# Substitutions in a minibinder against a Roseivivax Xre/MbcA/ParS-like antitoxin domain

The surface covered by the binder was a largely helical patch of the antitoxin Xre/MbcA/ParS-like toxin-binding domain-containing protein from Roseivivax, with nonpolar side chains at its centre and polar ones around them. Nothing was measured: the structures were computed, and the effect of each substitution was inferred from the modelled interface.

Target sequence: MHESSTESRRKLIELLEAKVGRERAREFLHTPNPILGWQKPAEILDADHLGLMRMTVLVTSMGRESVAA

Starting binder (76 residues): SEELEEAEREEVELLARAIIRIGREAGWSDEEIRRNIRAAAEDPRFREHLVETIVELHPEFAEEFREIERRKRAAA

Backbone model:
């Protein structure tokens, strides 16, 4: 059963929301992004395995701040 | 060429290290991480696009990938 991809997608969306807030996350997911060749992140995330991995690379690079003191 | 194949194998190995770090940060299970590493090893287009994205966005890996690219070009 390959339902772990669905769980990974959900976890990635939750990580994005933790970084930029729910409203900005939704806007980001639906806005064409030049790093993704002007594709929308939501479309890339849902398309295939490569898309999920590219989105993971992008989200993990965003707002890289240590919250640990 | 043998040099190109060696450089591509090294690229896959470096990408595996990057996928492990990035996947752990994203909360992936070990199985999901291994599946992504296998995909990168088996699909040259997947690998090429993923490396480009990592080089653009994760500078901690960028120099090592650039060195490998130089070796691939020299071998071509």
């Amino acid at each position: 059963m390959h339902e772990s991809s669905t769980e990974s997608r959900r976890k990635l969306i939750e990580l994005l929301e933790a970084k930029v807030g729910r409203e900005r996350a939704r806007e980001f997911l639906h806005t064409p992004n030049p790093i993704l060749g002007w594709q929308k992140p939501a479309e890339i995330l849902d398309a295939d395995h490569l898309g999920l991995m590219r989105m993971t690379v992008l989200v993990t690079s965003m707002g890289r701040e240590s919250v640990a003191a | 060429s043998e040099e190109l194949e060696e450089a591509e194998r090294e690229e896959v190995e470096l990408l595996a290290r990057a996928i492990i770090r990035i996947g752990r940060e994203a909360g992936w299970s070990d199985e999901e991480i291994r599946r992504n590493i296998r995909a990168a090893a088996e699909d040259p287009r997947f690998r090429e696009h993923l490396v480009e994205t990592i080089v653009e966005l994760h500078p901690e890996f960028a120099e090592e990938f650039r060195e490998i690219e130089r070796r691939k070009r020299a071998a071509a």

The binder's first and third helices lay against target M53, T56, V57 and T60. Its second helix reached target S4 and H49, and the loop between the first two helices met target K11 and L52. Substitutions always refer to the binder, and each round was made on and compared with the current lead, initially the starting design.

## Round 1: L57->F

The L57->F variant's predicted affinity was higher than that of the starting design, and it became the current lead. Like the leucine, this helix 3 phenylalanine packed against target I35 and L58, perhaps covering them more fully. Nearby, binder T53 reached target R54, while binder H58 gained packing with target V57 and a hydrogen bond to target R64.

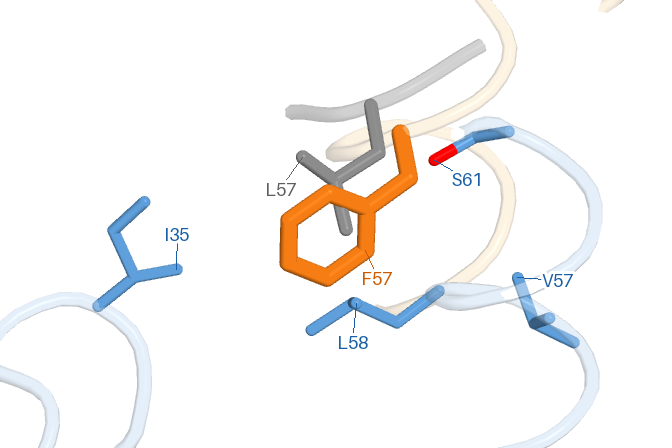
L57->F beside target I35, V57, L58 and S61, with the old side chain gray, the new one orange and target residues blue. Here and below, any dashes link polar atoms that lie close in one sampled model; the text counts only contacts that most of the models share.

## Round 2: R35->V/L50->F

R35->V/L50->F was predicted to weaken binding and was dropped. In helix 2, R35 had no steady contact in the current lead, and valine only grazed target H49. In helix 3, F50 extended the leucine's contact with target M53 to target V57, while binder H58 lost its bond to target R64. Crowding by the ring was plausible, but neither substitution was isolated.

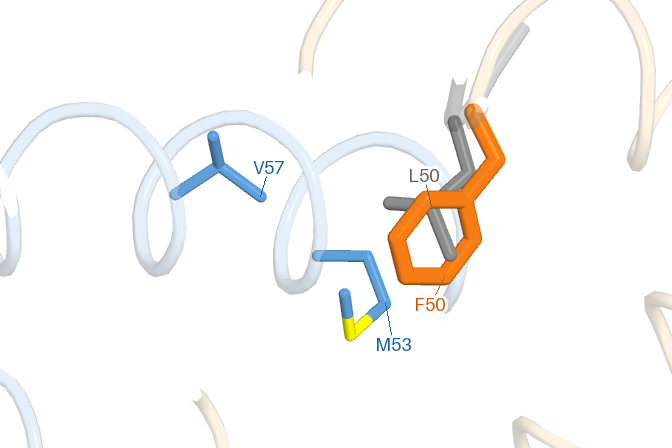
L50->F beside target M53 and V57.

## Round 3: E13->A

For E13->A, the computed verdict was no real difference, and the current lead stood. Neither glutamate nor alanine at this helix 1 position made a lasting contact with the target, which probably explained the indifference.

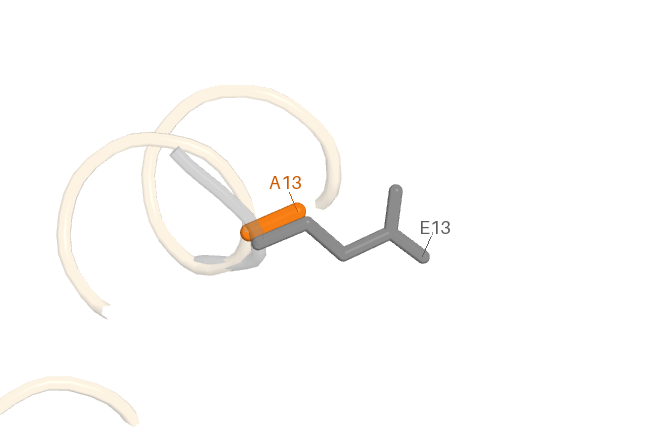
E13->A, with no target residue close enough to be drawn.

## Round 4: T53->D

The T53->D variant appeared to have about the same predicted affinity as the current lead and was not kept. The helix 3 aspartate retained threonine's packing against target R54 and V57 and added a salt bridge to that arginine. Binder F57 also reached target V57. The charge pairing may only have repaid the cost of taking both groups out of water.

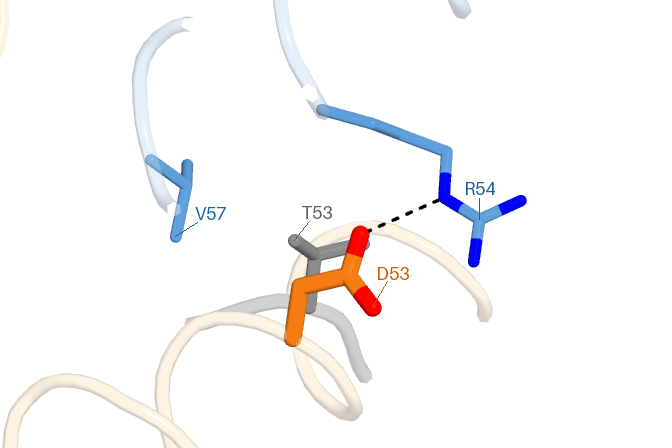
T53->D beside target R54 and V57.

## Round 5: L50->V/I54->V

L50->V/I54->V was a modelled gain for binding and became the current lead. Both helix 3 side chains shrank but kept their partners, target M53 for position 50 and target V57 for position 54. Smaller groups may have let the helix settle more comfortably, although the unchanged contacts neither explained the gain nor assigned it to either valine.

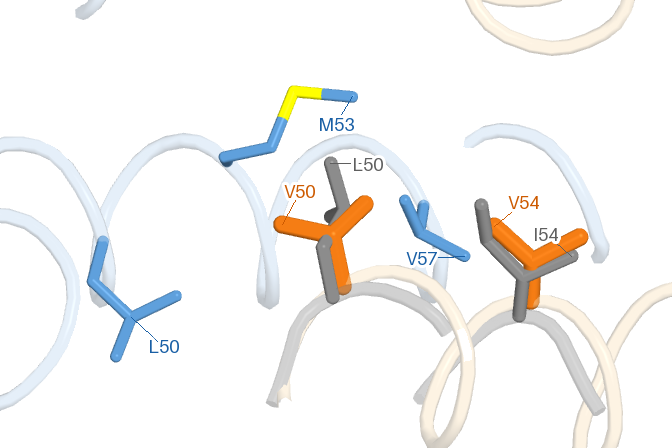
L50->V/I54->V beside target L50, M53 and V57.

## Round 6: W28->F/E31->A/T53->D

For W28->F/E31->A/T53->D, the prediction was better binding, and all three were carried forward. In the loop, W28 had packed against target M53 and T56, whereas F28 lay against target S8 and T56. Position 31, in helix 2, had no steady contact before or after, and D53 again paired with target R54.

Binder R35, N36 and F57 gained packing, while binder I19 left target M53 and binder E32 lost a hydrogen bond to target S8. Since T53->D alone had been neutral, the smaller ring was a plausible contributor, but it was not tested separately.

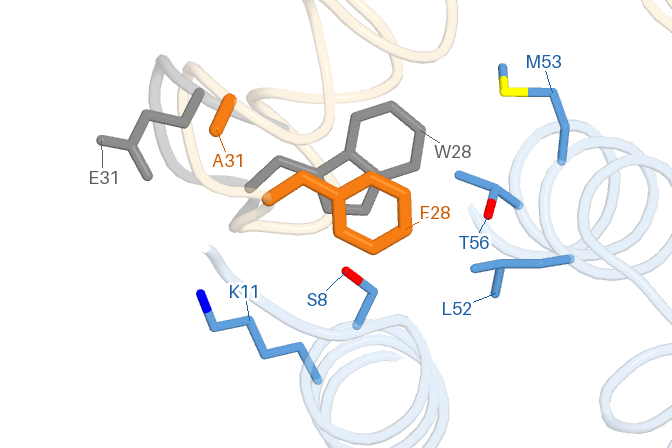
W28->F/E31->A, with target S8, K11, L52, M53 and T56.

## Round 7: F28->T/S29->Y

The F28->T/S29->Y variant's expected affinity was far below that of the current lead, and it was discarded. F28 had rested on target S8 and T56, and its loop neighbour S29 had hydrogen-bonded to target E3. The variant could not be placed reliably on the target, so lost ring packing and added tyrosine bulk remained only candidate causes.

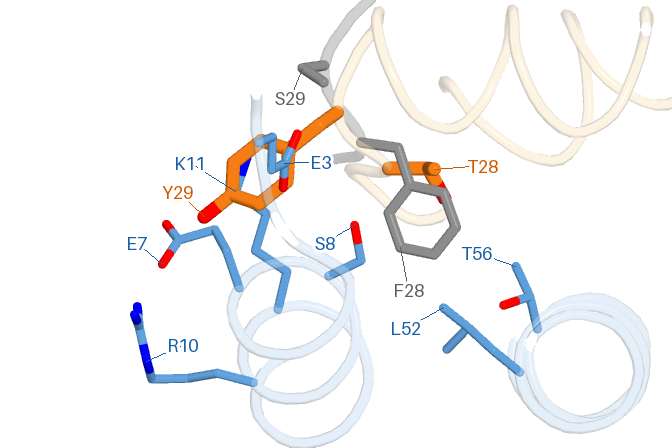
F28->T/S29->Y laid onto the earlier design's pose, near target E3, S8, K11 and T56.

## Round 8: E25->K/F28->I/H58->L

E25->K/F28->I/H58->L was predicted to be a large loss for binding and was dropped. In helix 1, K25 still touched target T60 but put a positive charge where glutamate had paired with target K19. I28 kept target S8 but not T56, and the backbone of binder G27 lost its hydrogen bond to target K11. In the loop after helix 3, L58 packed against target V57 and S61 but could not reproduce histidine's hydrogen bonds to target T60 and the V57 backbone. Any of these changes could have contributed.

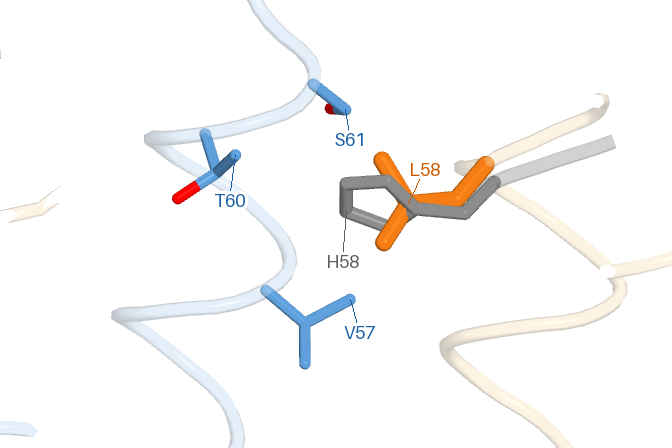
H58->L beside target V57, T60 and S61.

## Round 9: F46->A

For F46->A, the computed verdict was much worse binding, and the current lead stood. The helix 3 ring had spanned target H49, L50 and M53, whereas alanine reached only target L50. Binder N36 also lost its hydrogen bond to target H49, and binder H49 shifted from target L50 to R54. This single substitution suggested that the ring's broad packing anchored the region.

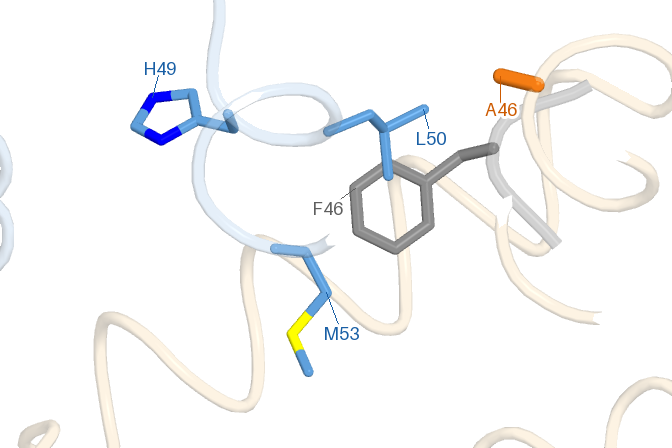
F46->A beside target H49, L50 and M53.

## Round 10: A26->Y/F46->Y/V50->F

The A26->Y/F46->Y/V50->F variant had far lower predicted affinity than the current lead and was discarded. A26, in helix 1, had lightly touched target K11, L12, L15, T56 and T60, while F46 and V50 shared target M53. No dependable binding arrangement emerged for the variant. All three side chains grew, so overfilling was plausible, particularly in the closely surrounded space at 26.

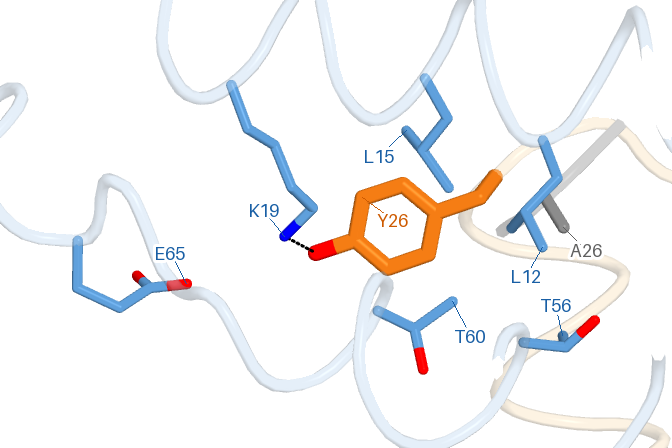
A26->Y near target L12, L15, K19, T56 and T60.

## Round 11: F46->Y/F57->L

F46->Y/F57->L was modelled as neutral for binding and was not kept. Y46 retained target L50 and M53 but not H49, which also lost its hydrogen bond with binder N36. L57 covered target I35, V57 and L58, as phenylalanine had. Tyrosine thus appeared tolerable at 46, pointing to the other substitutions as likelier causes of the round 10 loss.

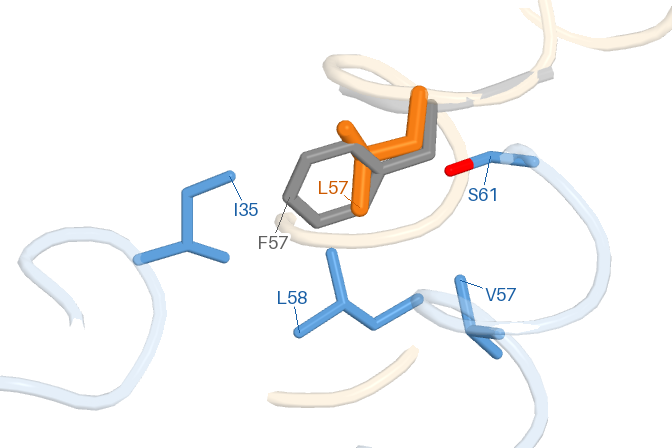
F57->L beside target I35, V57, L58 and S61.

## Round 12: V50->F/P59->I

For V50->F/P59->I, the prediction was much weaker binding, and the pair was dropped. F50 again reached beyond target M53 to V57. In helix 4, P59 had no steady contact and isoleucine only brushed target E65, although removing proline could have altered the backbone. Binder E25 lost its salt bridge to target K19. Every variant with F50 had fared worse, consistent with limited room there, though it was never introduced alone.

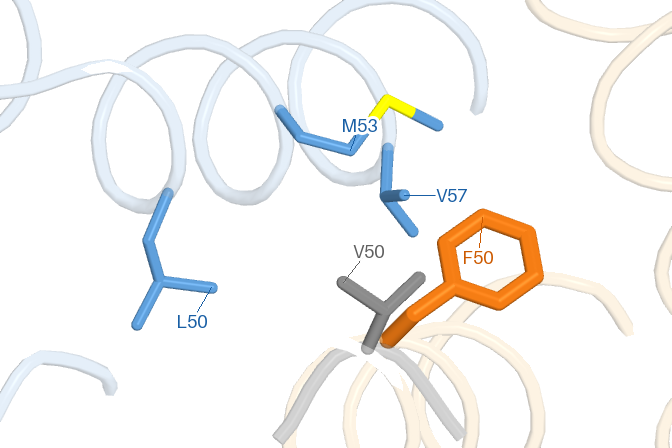
V50->F beside target L50, M53 and V57.

## Round 13: N36->D

The N36->D variant's computed affinity exceeded that of the current lead, which it replaced. The helix 2 aspartate kept asparagine's hydrogen bond to target H49 and its packing against target M53; a charged acceptor may have strengthened that bond. Binder F28 and E32 gained packing and a salt bridge, respectively, with target K11, and binder R35 hydrogen-bonded to target S4. Binder E25 lost target K19 and T60.

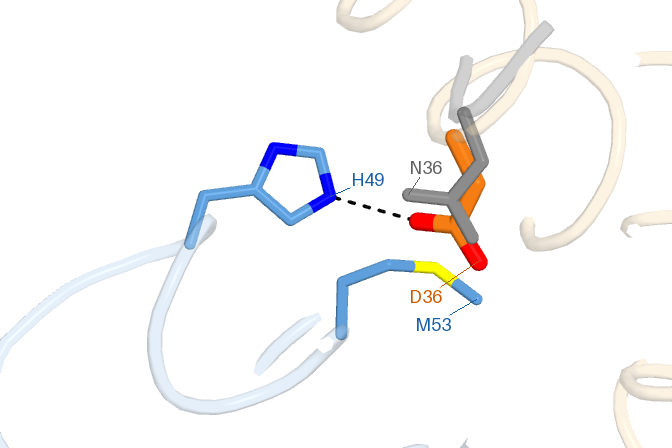
N36->D beside target H49 and M53.

## Round 14: F28->L

F28->L was predicted to be a loss for binding and was not kept. Phenylalanine had packed against target S8, K11 and T56, whereas leucine lay against target L52 and T56. Target K11 also lost its bonds to binder G27 and E32, and target S4 its bond to binder R35. The flat ring probably held the loop against the target's first helix better than a branched chain did.

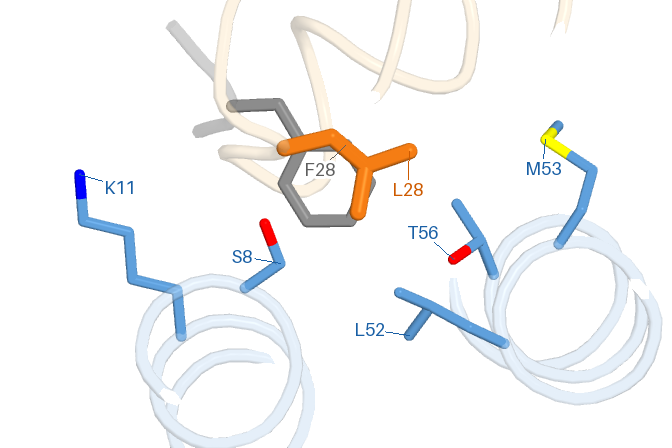
F28->L among target S8, K11, L52, M53 and T56.

## Round 15: G27->E/F28->D

For G27->E/F28->D, the computed verdict was far worse binding, and the current lead stood. The G27 backbone had hydrogen-bonded to target K11, beside the F28 ring. The variant's placement was too uncertain to assign contacts. Losing glycine's flexibility, replacing the ring with a charge, or both may have outweighed any attraction to the lysine.

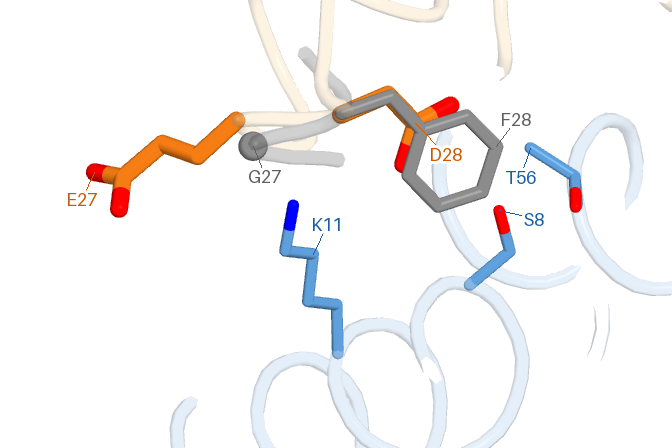
G27->E/F28->D laid onto the earlier design's pose, near target S8, K11 and T56.

## Round 16: F57->L

The F57->L variant's predicted affinity roughly matched that of the current lead, and phenylalanine was retained. Both side chains packed against target I35, V57 and L58, although binder E25 lost a salt bridge to target R64. The ring's round 1 advantage was no longer evident, suggesting that it depended on the surrounding sequence.

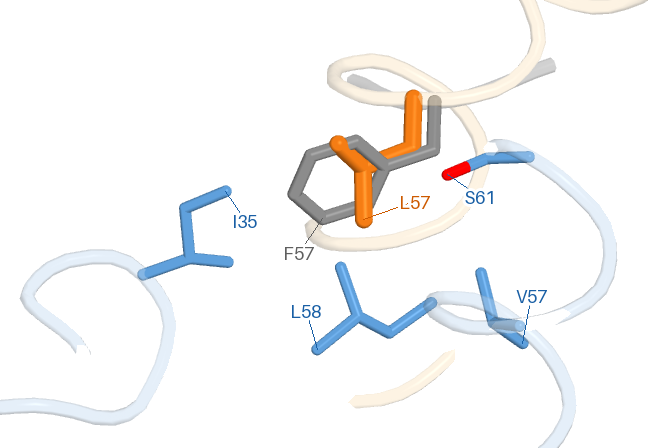
F57->L beside target I35, V57, L58 and S61.

## Final design and interface preferences

The best design came from round 13 and carried W28->F/E31->A/N36->D/L50->V/T53->D/I54->V/L57->F. Its interface was modelled with confidence, and its predicted binding was far better than that of the starting design.

Final binder: SEELEEAEREEVELLARAIIRIGREAGFSDAEIRRDIRAAAEDPRFREHVVEDVVEFHPEFAEEFREIERRKRAAA

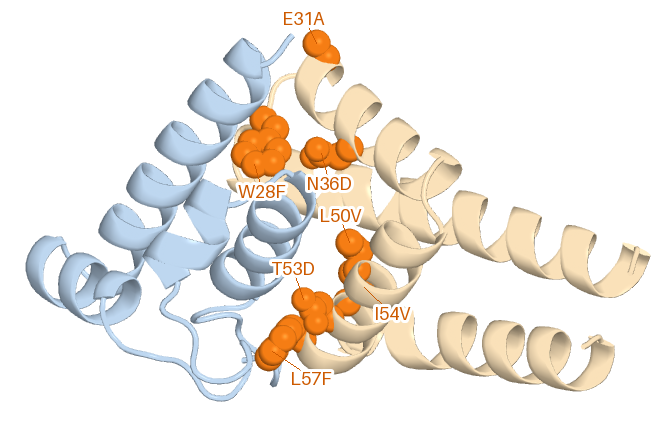
The final complex, with the target pale blue, the binder pale orange and side chains differing from the start as orange spheres.

The predictions favored an aromatic ring at binder position 46, over target L50 and M53, and phenylalanine at 28, against target S8, K11 and T56. Valines at 50 and 54, tested together, suited target M53 and V57, while position 57 ultimately accepted phenylalanine or leucine against target I35 and L58.

Among polar positions, aspartate at 36 was favored opposite target H49. Binder D53 paired with target R54 but had been neutral alone. Binder G27 and H58 supplied hydrogen bonds at target K11 and at target V57, T60 and R64, respectively, although neither was varied singly.

The clearest changes to avoid were alanine at 46 and leucine at 28. Combined substitutions also argued, less directly, against other nonaromatic residues at 28, large rings at 26 or 50, and replacing G27 or H58.